Editing a minibinder against a ricin B lectin domain

Target, a ricin B lectin domain-containing protein from Actinomycetes: MVNKHIPFRTFQLIVHSASGQHMTPQGRTDAQLQVRLWRSGYLSAADTTRQWSLIPVNGNSGMVRIKNAYHERCVALPQAKAGTELVYAKTSNDDSQLWEIRVPDSAQADFVIASALDPNLVISPKEGSHDPETPLEVEEFGPWSDQFWRLREPRSAKD

Starting binder, 84 residues: SKLEELLRRYKGMPFGEGPEEVRRIVDVIKKLAIEAEKHGFKELADKLDELKSADSPEEAKAKFDELIDEFMRLLEEQRRRARR

Modelled complex:
């Protein structure tokens, strides 16, 4: 993946750079409201519940909805406050579901995911934990590696 | 029932590593978990979903086989309880 070209509207794994784990909804159904870190594994690239589409708002403004491939729900921030855990919400036009993909002014492909409600709040694992099942929340942006993410294409059905 | 049909169909399913086989395995696990929940076996459905994060084909297969066997035992017990 080229860091200047975000693959919009395609299904991607959203990988936590520091841990190699995946952004994943908790549970099998859209009744679960939490988004978490979860282990990669032998089957994980084919698991559509870990696949997300970045849906641009008003073209290439850098604002996106982060929509799940399996559940048709979006990542949302219910409150613009550090420490607020993400929820998994029905798609809407609310700014709570809008995120800025901010690529640092460097050669790296990794990015932070900043809330449209407060651009200083970025998606991070709760309390900086890398344990599996760690909820995702927003924290104030800082120079910490555990606030960075990257995209990976799901494994395709070919030889 | 549809659940019983699926269990018999996929009992002993091999766990290979080719891309098409991996996708099929994930689809089977999803299908079984959905049917399990519909039949009131939510805990078993949850365990099936966790297979998608197994570290290896060997681990995934071992857990899958165990869950299928447990599921079949639960259904057999239900039938015995309903018997006159």
């Amino acid at each position: 993946m080229v860091n200047k070209h975000i693959p919009f509207r395609t299904f991607q794994l959203i990988v936590h750079s520091a841990s190699g784990q995946h952004m994943t909804p908790q549970g099998r159904t859209d009744a679960q409201l939490q988004v978490r870190l979860w282990r990669s594994g032998y089957l994980s690239a084919a698991d559509t519940t870990r696949q997300w589409s970045l849906i641009p708002v008003n073209g290439n403004s850098g604002m996106v909805r982060i929509k799940n491939a399996y559940h048709e729900r979006c990542v949302a921030l219910p409150q613009a406050k550090a420490g607020t855990e993400l929820v998994y919400a029905k798609t809407s036009n609310d700014d709570s579901q809008l995120w800025e993909i901010r690529v640092p002014d460097s050669a790296q492909a990794d990015f932070v995911i900043a809330s449209a409600l407060d651009p200083n709040l970025v998606i991070s694992p709760k309390e900086g934990s890398h344990d599996p099942e760690t909820p995702l929340e927003v924290e104030e942006f800082g120079p910490w590696s555990d606030q960075f993410w990257r995209l990976r294409e799901p494994r395709s059905a070919k030889d | 029932s549809k659940l019983e049909e699926l269990l018999r169909r996929y009992k002993g399913m091999p766990f290979g590593e080719g891309p098409e086989e991996v996708r099929r395995i994930v689809d089977v696990i999803k299908k079984l978990a959905i049917e399990a929940e519909k039949h009131g076996f939510k805990e078993l459905a949850d365990k099936l979903d966790e297979l998608k994060s197994a570290d290896s084909p060997e681990e995934a297969k071992a857990k899958f086989d165990e869950l299928i066997d447990e599921f079949m035992r639960l259904l057999e017990e239900q039938r015995r309880r309903a018997r006159r």

The binder's second helix lies against target L43, A46, D47, T48 and Y70. Its third helix meets target R28, W38, R39 and R50, while its loops and fourth helix surround target Y42. All structures and outcomes here come from a structural model, so they are plausible predictions that no experiment has checked. Each round edits the incumbent, the best design so far.

1. Q: Binder K30, in helix 2, hydrogen-bonds to target T48 and packs against Y70. What does K30->N do? A: It is predicted to improve binding and is carried forward. N30 only grazes target D47, T49 and Y70, so contacts do not explain the gain. A neutral side chain may suit this spot.

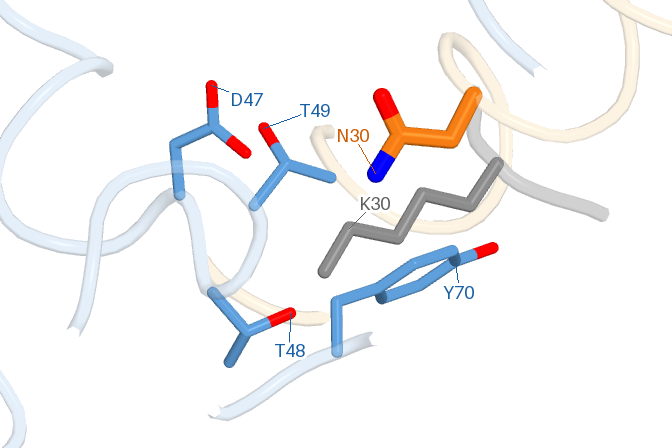
K30->N near target D47, T48, T49 and Y70, with the old side chain gray, the new one orange and target residues blue. In every panel, a dashed line is a polar contact in that particular model; only those that persist from model to model count as bonds in the text.

2. Q: Binder K52, in helix 3, rests on target D47 and forms a salt bridge with it. How does K52->S fare? A: The variant is a poorer predicted binder. Serine hydrogen-bonds to target D47, R50 and the S44 backbone, but this apparently cannot replace the charge pair.

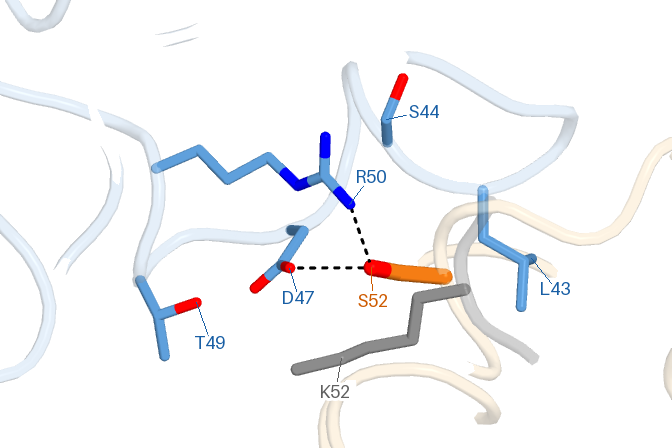
K52->S near target S44, D47 and R50.

3. Q: What if the same lysine, paired with target D47, undergoes K52->P? A: This is predicted to impair binding. Proline packs against target L43 and makes a backbone hydrogen bond with it, while binder E37 loses its salt bridge to target R28. Both replacements give up the D47 pairing, the likely shared cost.

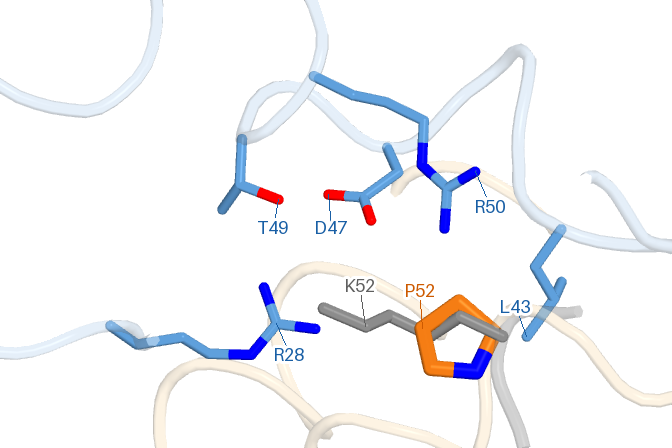
K52->P near target R28, L43 and D47.

4. Q: Binder F15, in a loop, brushes target Y42. What follows from F15->Y? A: A poorer predicted binder results. Y15 finds no lasting target contact, and binder E17 and I25 lose hold of target R155 and L43, respectively. The added hydroxyl may unsettle the loop.

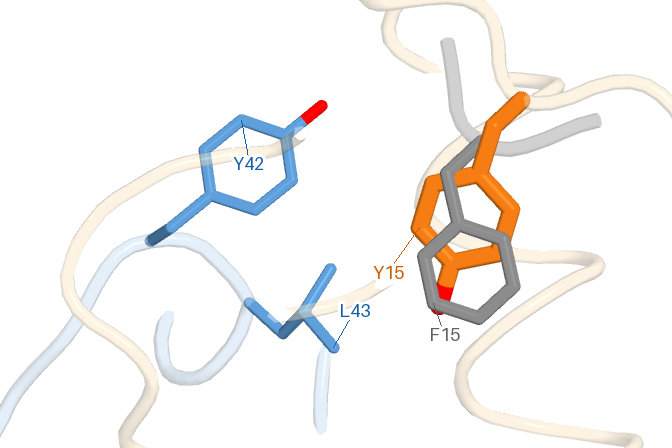
F15->Y near target Y42 and L43.

5. Q: Binder P57, in helix 4, lies against target Y42. What does P57->V do? A: It is predicted to impair binding. The model cannot place this variant with confidence, so any explanation is tentative. Proline's rigid ring may shape the surface that receives the tyrosine.

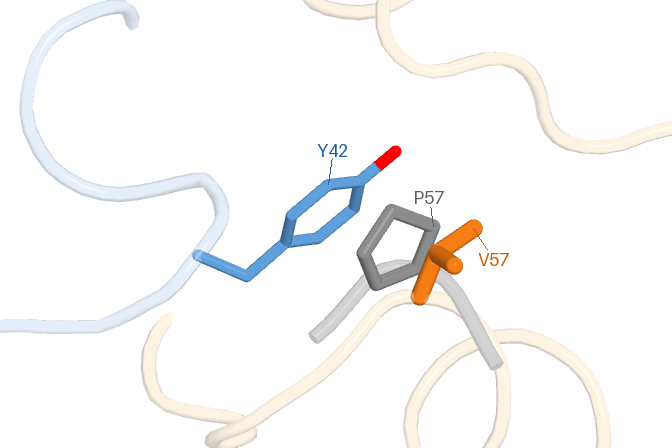
P57->V near target Y42.

6. Q: Binder V22, in helix 2, packs against target L43. How does V22->K fare? A: The variant is a better predicted binder and becomes the incumbent. K22 touches both target L43 and Y42, although binder E17 loses its hydrogen bond to target R155. Lysine's long hydrocarbon stem probably covers more of this nonpolar patch.

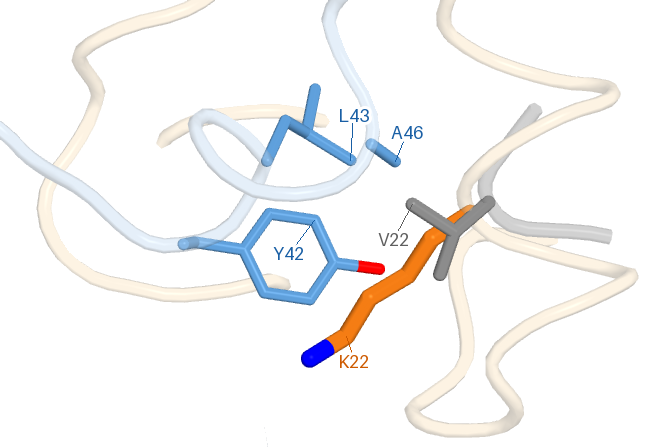
V22->K near target Y42, L43 and A46.

7. Q: Binder I34, in helix 2, leans on target Y70. What comes of I34->D? A: The edit is predicted to improve binding and is kept. D34 still packs against target Y70, now hydrogen-bonds to it, and forms a salt bridge with R28, while binder D46 gives up its own bridge to that arginine. Binder N30 gains a hydrogen bond to target T48. A short acid seems well matched to these polar neighbors.

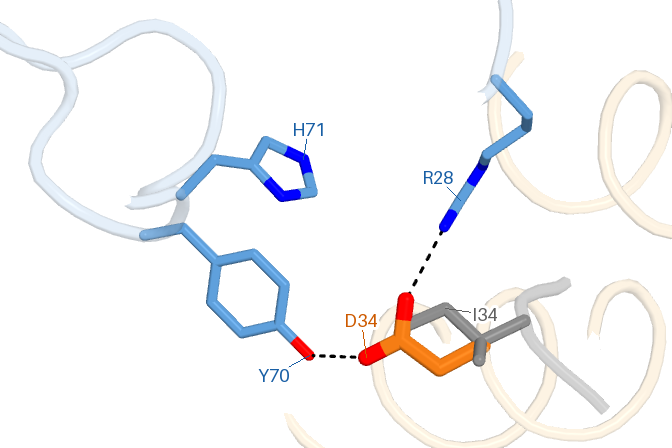
I34->D near target R28 and Y70.

8. Q: Binder E37, in helix 2, has both packing and a salt bridge with target R28. What does E37->Q do? A: It yields a poorer predicted binder. Glutamine retains the packing but not the bridge. Since the shapes are similar, the missing negative charge is the likely cause.

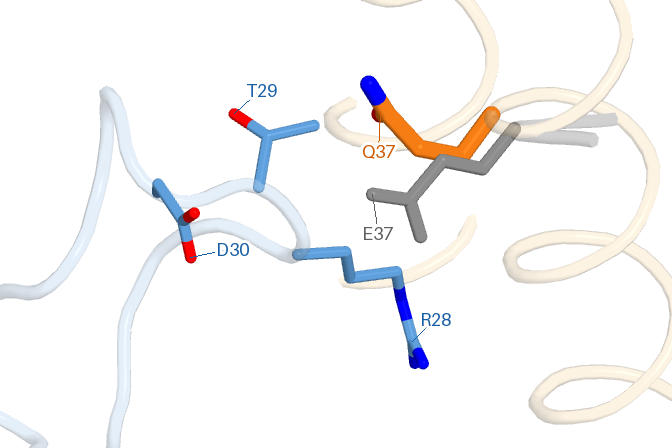
E37->Q near target R28 and T29.

9. Q: Binder P19, in helix 2, has no persistent contact with the target. How does P19->E fare? A: Predicted binding is about the same, and the incumbent stays. E19 reaches target S156, but this peripheral contact appears to add little.

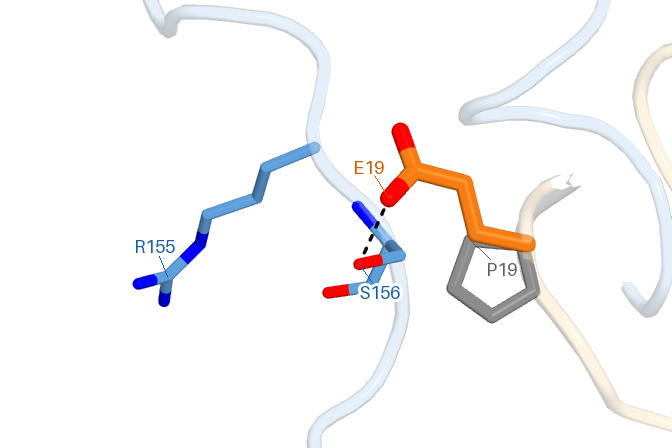
P19->E near target R155 and S156.

10. Q: Binder A33, in helix 2, is in light contact with target R28. What follows from A33->H? A: The edit is predicted to impair binding. Histidine hydrogen-bonds to the backbone of target G27, but binder D34 and D49 lose their salt bridges to target R28. The ring probably crowds the arginine away from its partners.

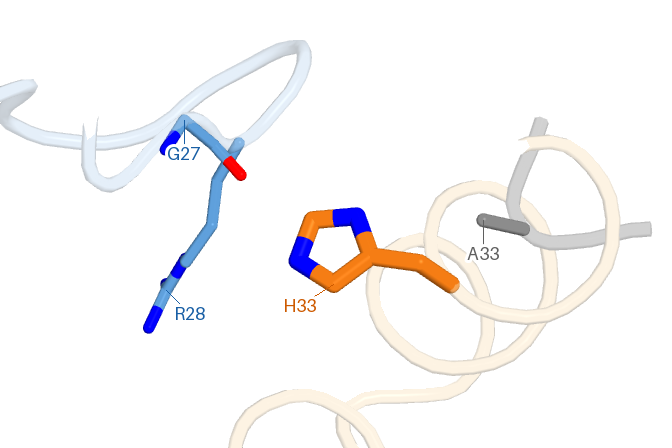
A33->H near target G27 and R28.

11. Q: Binder D34 pairs with target R28 and both hydrogen-bonds to and packs against Y70. What does D34->E do? A: The result is a poorer predicted binder. E34 keeps the target Y70 contacts but loses the R28 bridge, which returns to binder D46. Binder N30 also loses its bond to target T48. The charge is unchanged, so length probably matters here.

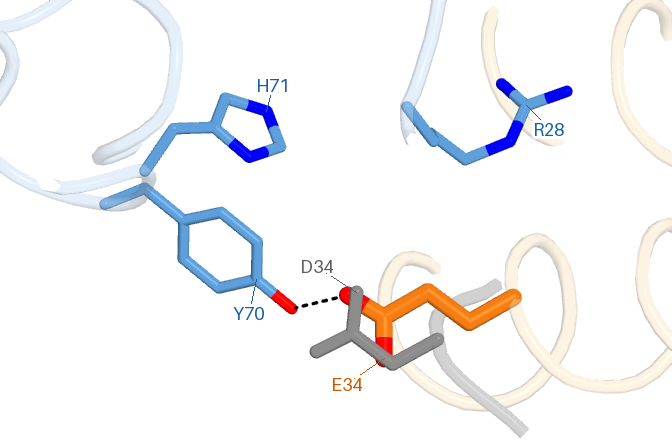
D34->E near target R28 and Y70.

12. Q: Binder V26, in helix 2, nestles against target L43, A46 and D47. How does V26->M fare? A: It is a far poorer predicted binder. Methionine touches the same residues, yet binder F15 leaves target Y42 and binder N30 loses its bond to target T48. The larger side chain may wedge the surfaces apart.

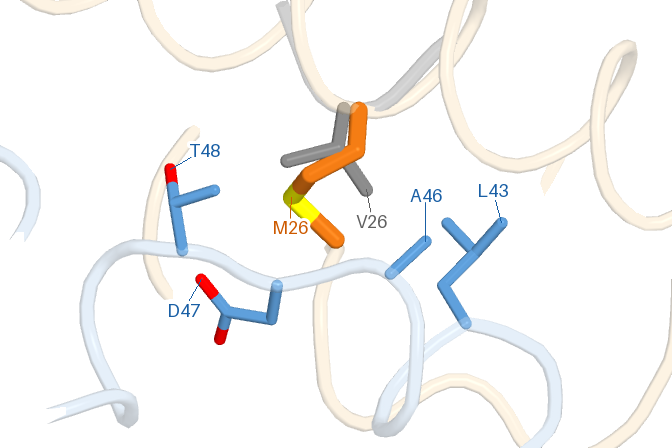
V26->M near target L43, A46 and D47.

13. Q: Binder N30 now hydrogen-bonds to target T48 and packs against Y70. What comes of N30->Q? A: Predicted binding is essentially unchanged, so N30 remains. Glutamine reproduces both contacts, although binder F15 slips off target Y42. This position seems to accept a neutral amide of either length.

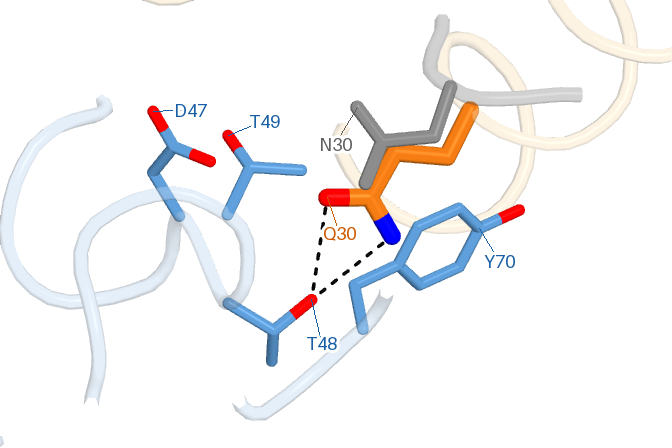
N30->Q near target T48 and Y70.

14. Q: With the same asparagine against target T48 and Y70, what does N30->D do? A: It is predicted to impair binding. D30 keeps the Y70 packing and pairs with target R28, but loses the T48 bond and sits close to negatively charged D47. Repulsion likely contributes, and both amides outperform the charged residues tried here.

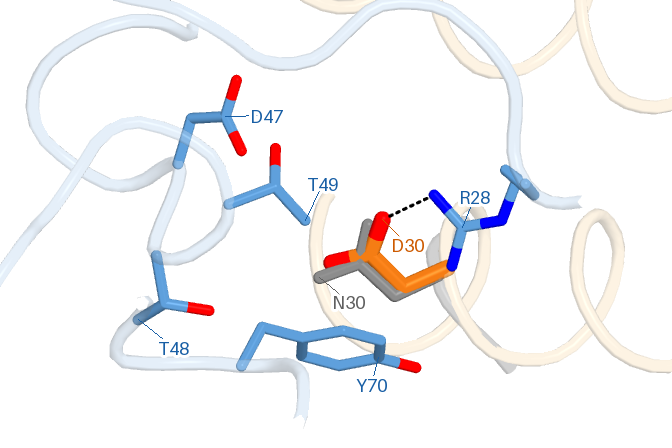
N30->D near target R28, D47, T48 and Y70.

15. Q: Binder S53, in helix 3, packs against target W38 and hydrogen-bonds to it and to R50. How does S53->G fare? A: It gives a better predicted binder, the new incumbent. The serine's contacts give way to a hydrogen bond from the glycine backbone to target R39, and binder A33 settles against target R28. Removing the side chain may permit a closer fit.

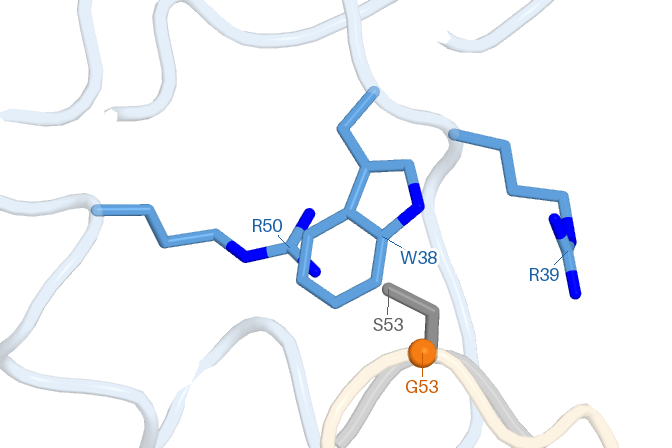
S53->G near target W38, R39 and R50.

16. Q: Binder S56, in the loop before helix 4, skims target Y42. What follows from S56->D? A: The edit is predicted to impair binding greatly. D56 makes no stable target contact. Despite new backbone bonds elsewhere, binder D55 loses its salt bridge to target R39, and binder K22 its hydrogen bond to the target Y42 backbone. A second adjacent acid may distort the loop.

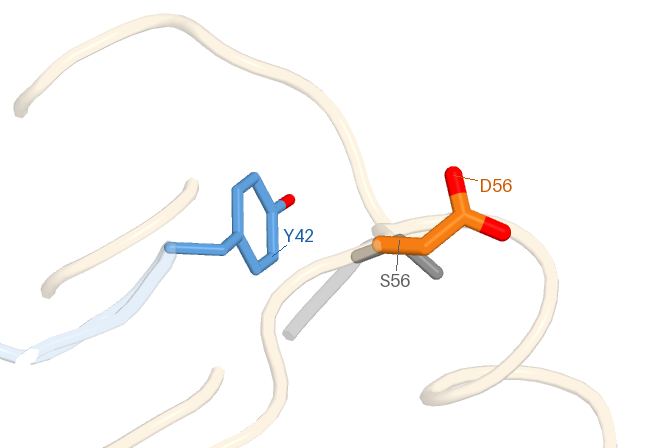
S56->D near target Y42.

The best design is the one from round 15, combining V22->K, K30->N, I34->D and S53->G. It is a far better predicted binder than the start, and its interface is modelled with confidence.

Final binder: SKLEELLRRYKGMPFGEGPEEKRRIVDVINKLADEAEKHGFKELADKLDELKGADSPEEAKAKFDELIDEFMRLLEEQRRRARR

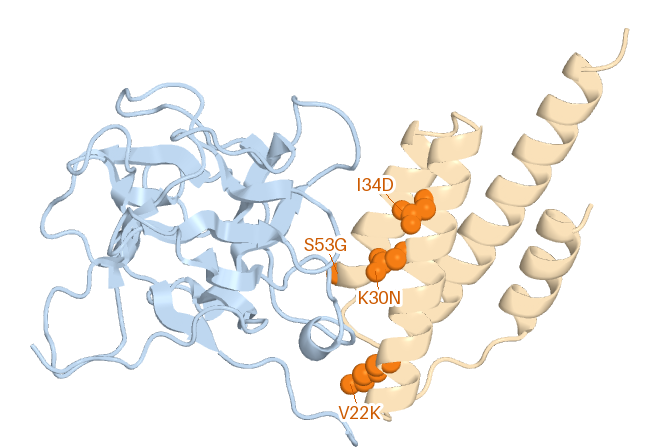
The final complex, with the target pale blue, the binder pale orange and side chains that differ from the start as orange spheres.

The predictions favor close nonpolar packing around target Y42 and L43, supplied by binder F15, I25, V26, P57, A60 and the stem of K22. Backbone hydrogen bonds from binder G16 and A54 also hold target Y42.

Around target R28, they favor acids with room to reach it: aspartate at binder 34 and 49, and a small alanine at 33. Glutamate is preferred to glutamine at binder 37, although its salt bridge is absent from the final model. Elsewhere, they favor a neutral amide at binder 30 for target T48 and Y70, lysine at 52 for target D47, and glycine at 53 beside target R39, which also pairs with binder D55.

They disfavor extra bulk at binder 26 or 33, a longer acid at 34, an acid at 30 or 56, tyrosine at 15 and valine at 57. A new contact is expected to help little if it disturbs the surrounding ones.